# Side-chain replacements in a minibinder against a Pseudomonas inhibitor of cysteine peptidase

The target is the inhibitor of cysteine peptidase from an unclassified Pseudomonas.

Target sequence: MNTLLSRCGLGLGIVALAACTGHGPGPQRTVSLSKQSQCPLPLVVGQHVDLKLPSLPTSGFRWKVVDAAPGVLQSLGPEVYTDPEDAGLVGGNGQSLWRFKAIAAGQAHLKLVSQQPWAPEVKPVDTFDCAVVVK

Starting binder: GPPPPPTTLEGLKELFEIFKDEPDFPGAEEIQKYLDEGDEEGLANLLKEMKRKSDNPSYYILFQALKELIKAQ

Co-folded model of the target and the binder:
């Protein structure tokens, strides 16, 4: 009988592995949104959304959020612009990114328009309108 | 077609007023100073620097409007 093996100084090795791997077709923590064809966009409370749109501020056009899906989405920060050179693109458009969190179950619209900031009364040159459905 | 950008200093100040209260807009105080002084060259140099250092599209729009103002003079 080896009573030395009962010494638990180092040898108590029940590794409580988290047996729950995140493997499987579960929803992504962040959903990438870039095309009108992805809408209506299904979400689950707690998911993040990365909205990426082509952006041309060097031509005087800026995306404006005109409906931020209030009560359903929460903004996680200001618009982030990436110049095409910084993204490794030659001669292409830049990209704007908005981040949101789904904070409540419901249905609302995330709507943006592209227009020149000095002429808000002029019809926008582009519109992105996405119904988001959060459960 | 969309109207051209503003071609006066007052128009550029009004455009800046749209952006200056945005969160995370570094250099807003210095932009205001150059606008108040009418220092177009100083403003151009500042906006070139801020465009390189920042991910805020407002600097690109302000820089474009400033270029059109200078061309109109």
């Amino acid at each position: 009988m080896n009573t030395l093996l009962s010494r638990c100084g180092l040898g108590l090795g029940i590794v409580a592995l988290a047996a729950c791997t995140g493997h499987g077709p579960g929803p992504q923590r962040t959903v990438s949104l870039s095309k009108q064809s992805q809408c209506p966009l299904p979400l689950v409370v707690g998911q993040h959304v990365d909205l990426k749109l082509p952006s041309l501020p060097t031509s005087g056009f800026r995306w404006k959020v005109v409906d931020a899906a209030p009560g359903v989405l929460q903004s996680l920060g200001p618009e982030v612009y990436t110049d095409p050179e910084d993204a490794g693109l030659v001669g292409g458009n830049g990209q704007s990114l908005w981040r949101f969190k789904a904070i409540a179950a419901g249905q609302a619209h995330l709507k943006l328009v592209s227009q020149q900031p000095w002429a808000p009364e002029v019809k926008p040159v582009d519109t992105f309108d996405c119904a988001v459905v959060v459960k | 077609g969309p109207p051209p950008p503003p071609t006066t200093l007052e128009g550029l100040k009004e455009l800046f007023e749209i952006f200056k209260d945005e969160p995370d807009f570094p250099g807003a105080e210095e932009i205001q100073k150059y606008l108040d002084e009418g220092d177009e060259e100083g403003l151009a140099n500042l906006l070139k620097e801020m465009k390189r250092k920042s991910d805020n599209p407002s600097y690109y729009i302000l820089f474009q409007a400033l270029k059109e103002l200078i061309k109109a003079q």

All structures and binding changes here are computed predictions for each mutant, not measurements.

1. Gln64 to Ser changes a residue in the binder's fourth helix that only grazes the target's Thr58. With serine installed, the binder is predicted to be about equivalent. Ser64 hydrogen-bonds to the Thr58 backbone, apparently to little benefit, and the starting design remains the parent.

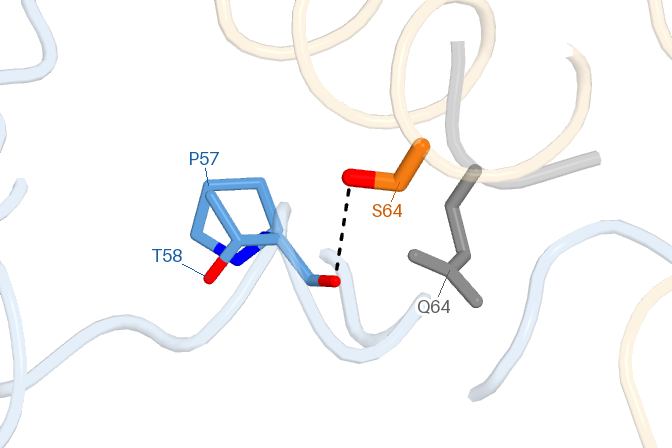
Gln64 to Ser near the target's Pro57 and Thr58, with the old side chain gray, the new one orange and target residues blue. Here and below, any dashes link polar atoms that lie close in one sampled model; a bond that most other predictions lack is treated as absent in the text.

2. Leu15 to Phe enlarges a first-helix side chain that rests against the target's Trp118. The predicted binding outlook is negative, and the parent stays. The mutant has no reliable placement on the target, so its contacts cannot be read. The ring may be too bulky for the space leucine fills.

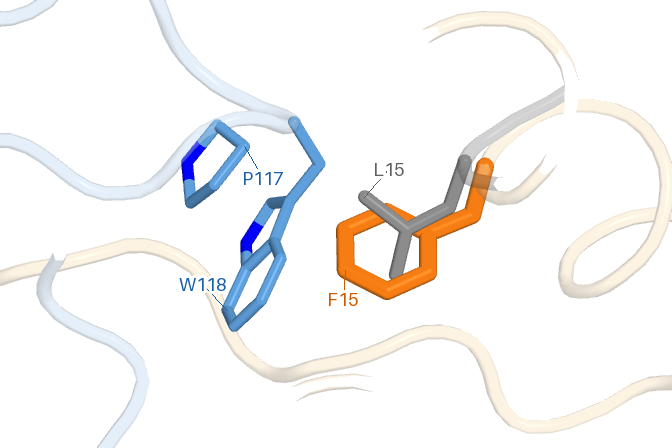
Leu15 to Phe, with the target's Pro117 and Trp118.

3. Tyr60 to Trp alters a fourth-helix residue lying against the target's Pro57, Thr58, Tyr81 and Asp83. Predicted affinity is essentially unaltered, and Tyr60 stays. Tryptophan touches the same residues, suggesting that either aromatic ring covers this surface adequately.

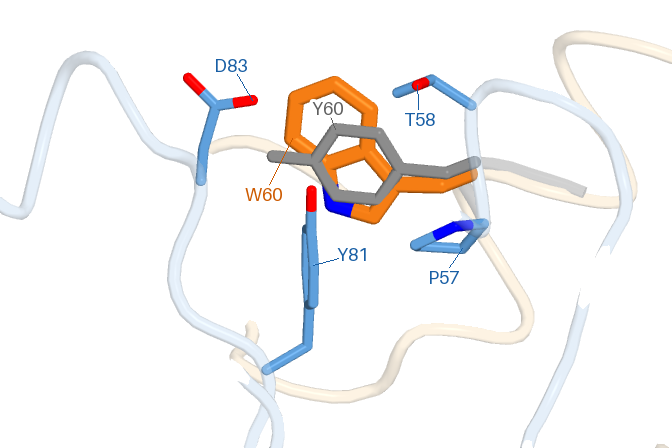
Tyr60 to Trp, with the target's Pro57, Thr58, Tyr81 and Asp83.

4. Leu15 to Glu puts an acid where leucine meets the target's Trp118. The computed call is a large loss, and Leu15 stays. No dependable bound arrangement emerges. A plausible cause is the cost of taking a carboxylate out of water at a hydrophobic contact.

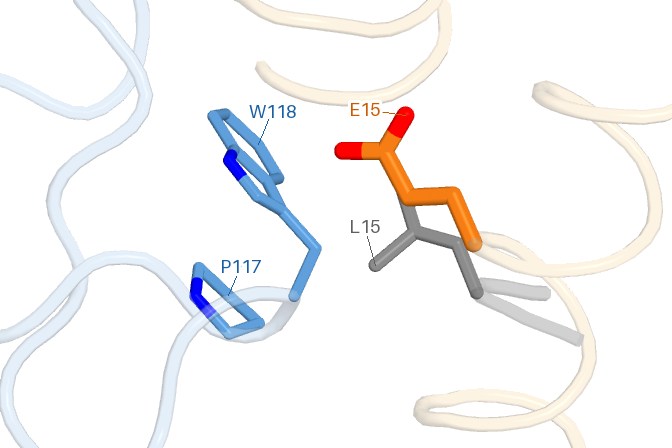
Leu15 to Glu, with the target's Pro117 and Trp118.

5. Pro3 to Lys falls in the binder's N-terminal loop, where proline touches the target's Ala119 and Val122 and makes a backbone hydrogen bond to Trp118. This replacement is predicted to help binding greatly, and the mutant becomes the parent. Lys3 keeps those contacts, adding a salt bridge with the target's Glu121 and a backbone hydrogen bond to Gln116. Elsewhere, the binder's Pro57 meets the target's Arg62. Lysine probably suits the site because its hydrocarbon stem preserves the packing while its charged tip reaches the acid.

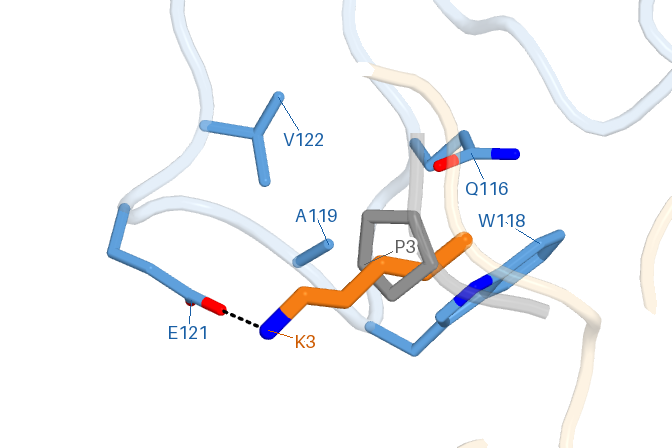
Pro3 to Lys, with the target's Gln116, Trp118, Ala119, Glu121 and Val122.

6. Lys3 to Arg exchanges the base paired with the target's Glu121. With arginine installed, the binder is expected to perform about equally, so Lys3 stays. Arg3 reproduces the contacts of lysine, which suggests that either long, positive side chain serves.

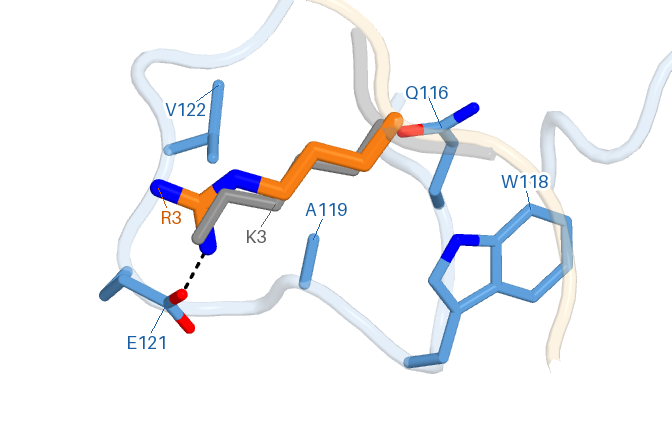
Lys3 to Arg, with the target's Gln116, Trp118, Ala119, Glu121 and Val122.

7. Leu15 to Gln places a neutral amide at the hydrophobic contact with the target's Trp118. The modelled outlook for binding is negative, and leucine is retained. Gln15 still reaches Trp118, but a polar group is probably a poorer partner for the indole ring.

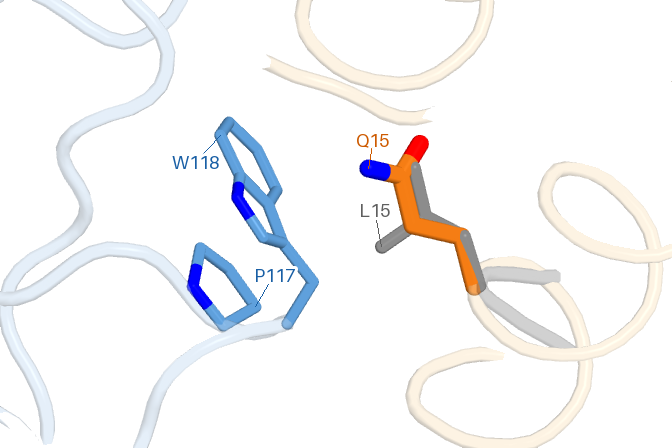
Leu15 to Gln, with the target's Pro117 and Trp118.

8. Lys3 to Phe substitutes a ring for the side chain that touches the target's Ala119, Glu121 and Val122. Predicted affinity is compromised, and the parent stands. Phe3 keeps the backbone hydrogen bonds and the Val122 contact but loses Ala119 and the salt bridge. Hydrophobic bulk does not appear to make up for the charge.

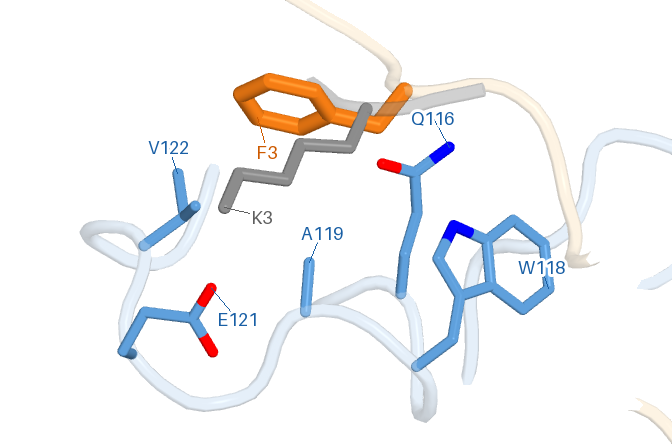
Lys3 to Phe, with the target's Gln116, Trp118, Ala119, Glu121 and Val122.

9. Lys53 to Glu reverses a charge in the binder's third helix, at a residue with no persistent target contact. The predicted binding call is no appreciable change, and Lys53 stays. Glu53 also remains clear of the target, which likely explains the indifference.

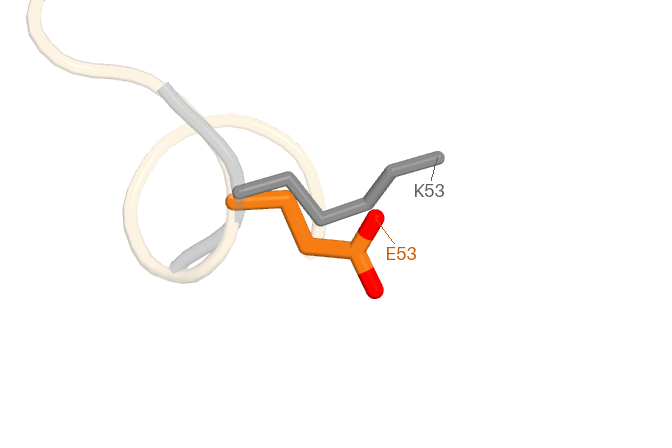
Lys53 to Glu, with no target residue close enough to be drawn.

10. Pro4 to Trp replaces a loop residue whose backbone hydrogen-bonds to the target's Trp118. This is predicted to hurt binding and is not carried forward. Trp4 lies against the target's Ser59, Gly60 and Trp118, and the binder's Tyr60 gains a hydrogen bond to the target's Asp86. However, binder residues 3 and 4 lose their backbone hydrogen bonds to the target. The added contacts seem not to repay the disturbance to the loop.

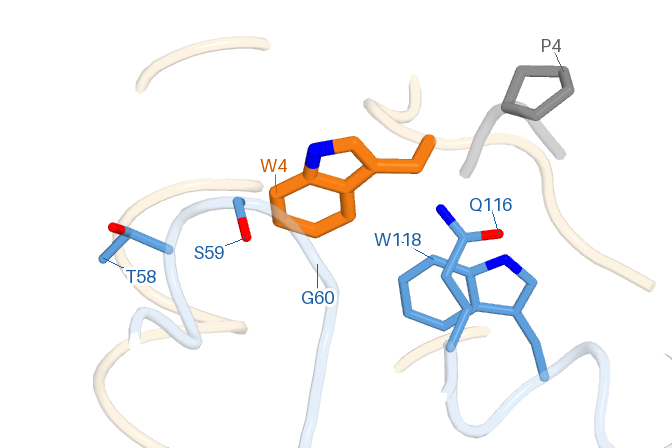
Pro4 to Trp, with the target's Thr58, Ser59, Gly60, Gln116 and Trp118.

11. Pro6 to Phe changes another loop proline, this one resting on the target's Trp118. With phenylalanine installed, the binder is predicted to be inferior, and Pro6 stays. Phe6 finds no lasting contact, and the binder's Lys3 lets go of the target's Gln116 and Ala119. The rigid proline may help hold the loop in position.

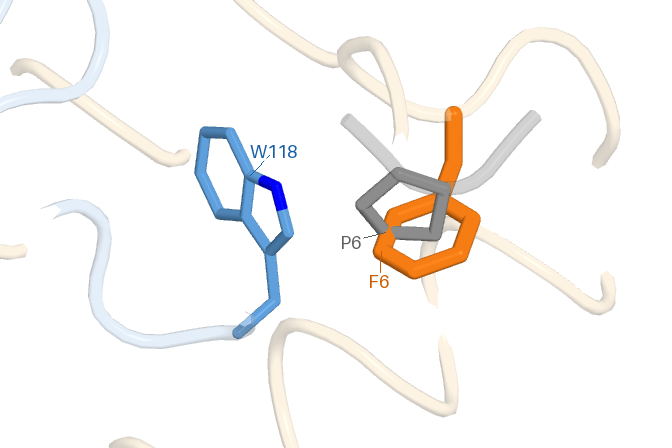
Pro6 to Phe, with the target's Trp118.

12. Leu15 to Lys brings a positive charge to the contact with the target's Trp118. The computed binding outlook is strongly negative, so the parent is unchanged. Lys15 still touches Trp118, as the binder's Ile18 and Ile61 now do, but the binder's Lys3 and Pro4 lose their backbone hydrogen bonds to it. Both charges fare worse here than the neutral replacements, consistent with a penalty for burying charge.

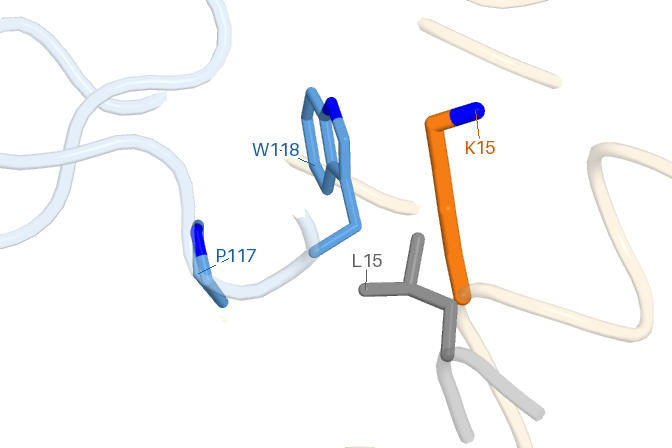
Leu15 to Lys, with the target's Pro117 and Trp118.

13. Glu22 to Val removes the loop acid that forms a salt bridge with the target's Arg62. Modelled affinity is reduced, and Glu22 stays. Val22 only brushes Arg62, the binder's Pro57 loses touch with it, and the binder's Ile18 leaves the target's Pro117. The missing charge pair is the likely cause.

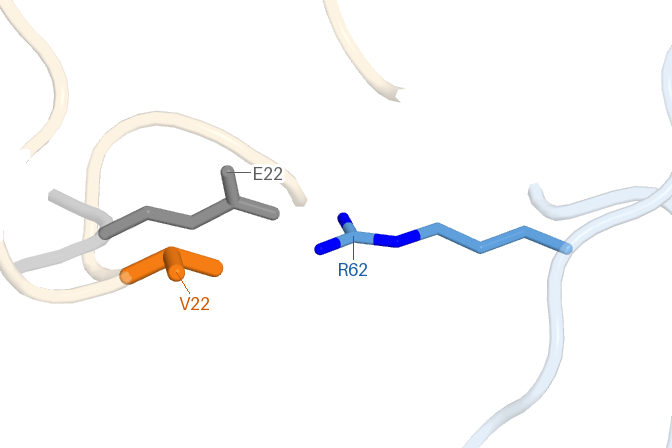
Glu22 to Val, with the target's Arg62.

14. Lys3 to Gly deletes the side chain that spans the target's Ala119, Val122 and Glu121. The predicted call is a large loss, and Lys3 is kept. Gly3 retains only the backbone hydrogen bond to the target's Gln116. It probably falls further than phenylalanine because it gives up packing as well as charge, and may loosen the loop.

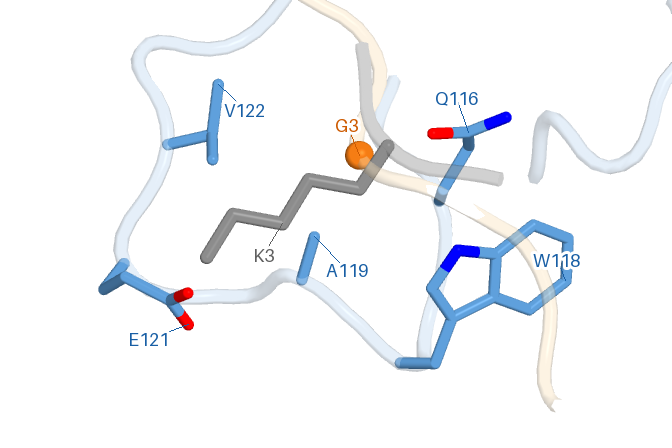
Lys3 to Gly, with the target's Gln116, Trp118, Ala119, Glu121 and Val122.

15. Asp55 to Thr lies in the loop before the fourth helix, where aspartate touches the target's Val80 and hydrogen-bonds to Tyr81, backbone to backbone. The replacement is predicted to help binding, and this mutant becomes the parent. Thr55 makes the same contacts, so they do not explain the gain. Possibly a neutral, β-branched residue sits better against this strand, beside Val80 and the acidic Glu79.

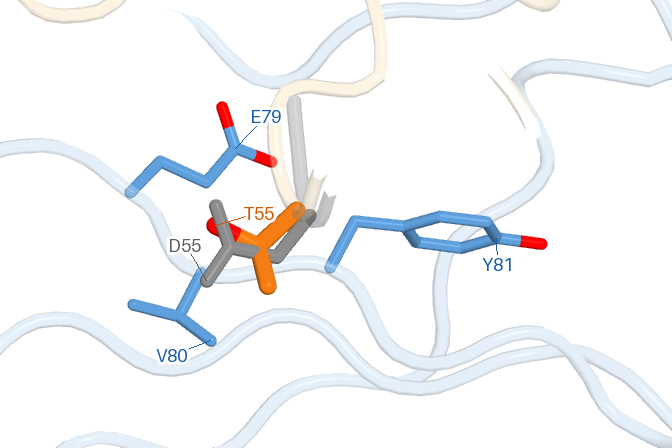
Asp55 to Thr, with the target's Glu79, Val80 and Tyr81.

16. Pro5 to Phe replaces a loop proline that touches the target's Trp118. With phenylalanine installed, the binder is predicted to be superior, and it becomes the parent. Phe5 keeps Trp118 and extends to the target's Ser59 and Gly60. The binder's Asn56 gains a hydrogen bond to the target's Arg62, while Lys3 loses its own to Trp118. The ring probably helps by covering the same patch as Trp4 did, while leaving more of the loop's backbone bonding intact.

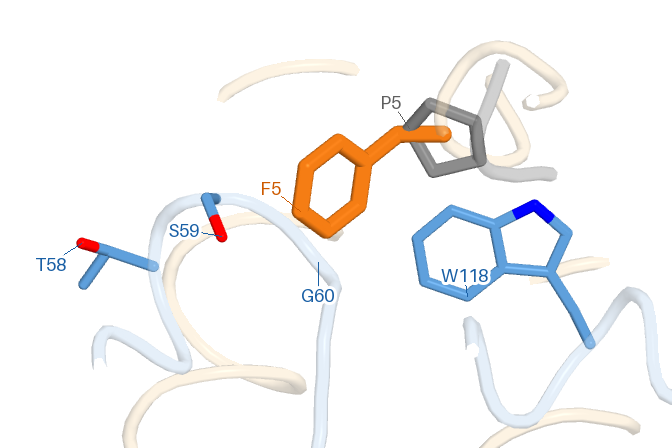
Pro5 to Phe, with the target's Thr58, Ser59, Gly60 and Trp118.

17. Ser58 to Tyr enlarges a fourth-helix residue that hydrogen-bonds to the target's Arg62. The predicted outlook for binding is negative, and Ser58 stays. Tyr58 keeps a hydrogen bond and also leans against Arg62, but the binder's Asn56 loses its bond to that arginine. The ring may crowd the polar groups gathered there.

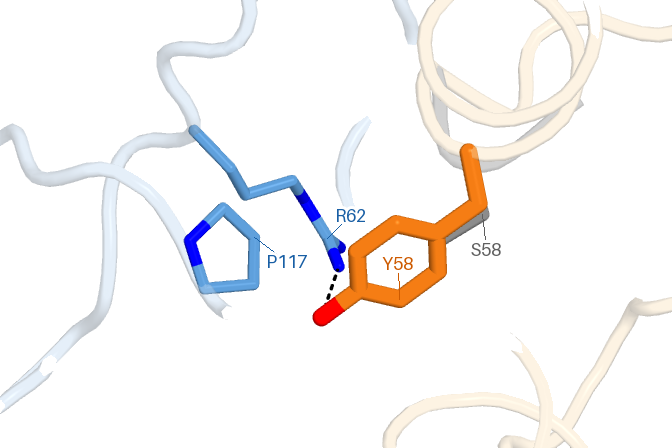
Ser58 to Tyr, with the target's Arg62 and Pro117.

18. Phe19 to Gln replaces a first-helix ring that rests on the target's Pro117. Predicted affinity is severely compromised, and the parent holds. Gln19 still touches Pro117, but the binder shifts on the target. Its Ile18 leaves Pro117 and its Phe5 leaves Ser59 and Gly60, while its Asp24 gains a salt bridge with the target's Arg62. Aromatic rings pair well with proline, and this one likely fixes the binder's orientation.

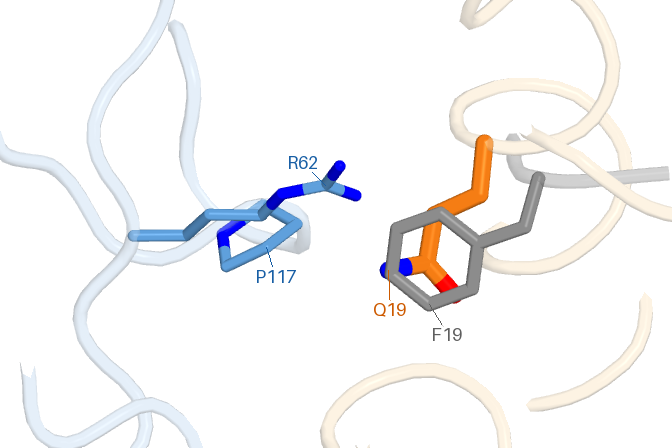
Phe19 to Gln, with the target's Arg62 and Pro117.

19. Glu22 to Ile puts a branched hydrocarbon in place of the acid paired with the target's Arg62. The computed binding call is a loss, and Glu22 is retained. Ile22 hardly reaches Arg62, and the hydrogen bond from the binder's Asn56 disappears. As with valine, a nonpolar side chain seems a poor substitute for the salt bridge.

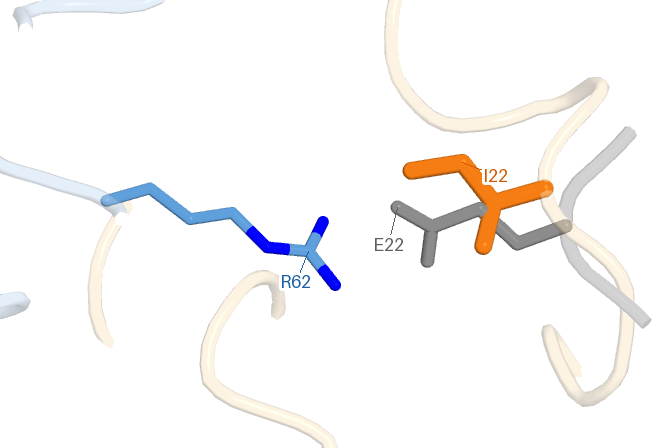
Glu22 to Ile, with the target's Arg62.

The best design is mutant 16, which carries Pro3 to Lys, Pro5 to Phe and Asp55 to Thr. It is predicted to bind far better than the starting design, with a confidently modelled interface.

Final binder: GPKPFPTTLEGLKELFEIFKDEPDFPGAEEIQKYLDEGDEEGLANLLKEMKRKSTNPSYYILFQALKELIKAQ

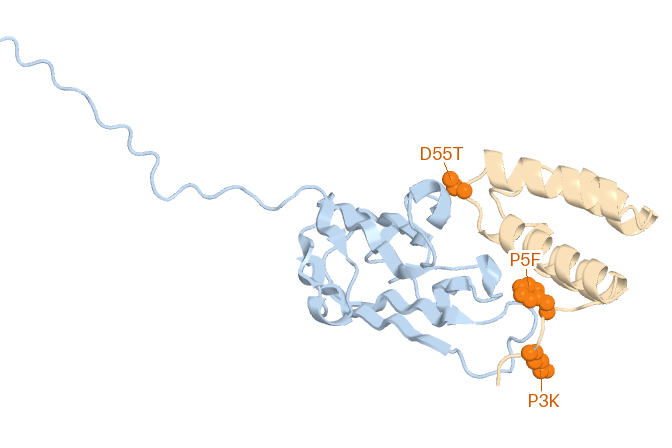
The final complex, with the target pale blue, the binder pale orange and side chains that differ from the start as orange spheres.

The predictions favor hydrophobic cover for the target's Pro117 and Trp118, supplied by the binder's Phe19 and Leu15, with Phe5 extending onto the target's Ser59 and Gly60. They favor keeping prolines at binder positions 4 and 6, and a long base, lysine or arginine, at position 3 to meet the target's Glu121. The target's Arg62 is best served by an acid at binder position 22, with Asn56 and the small Ser58 as hydrogen-bond partners. Threonine is preferred to aspartate at position 55, against the target's Val80 and Tyr81, and either tyrosine or tryptophan serves at 60. The replacements tried at 53 and 64 make little difference.

The changes predicted to cost most are a charge at binder position 15, glutamine at 19 and glycine at 3. Also disfavored are glutamine at 15, branched hydrocarbons at 22, and the aromatic rings tried at 3, 4, 6, 15 and 58.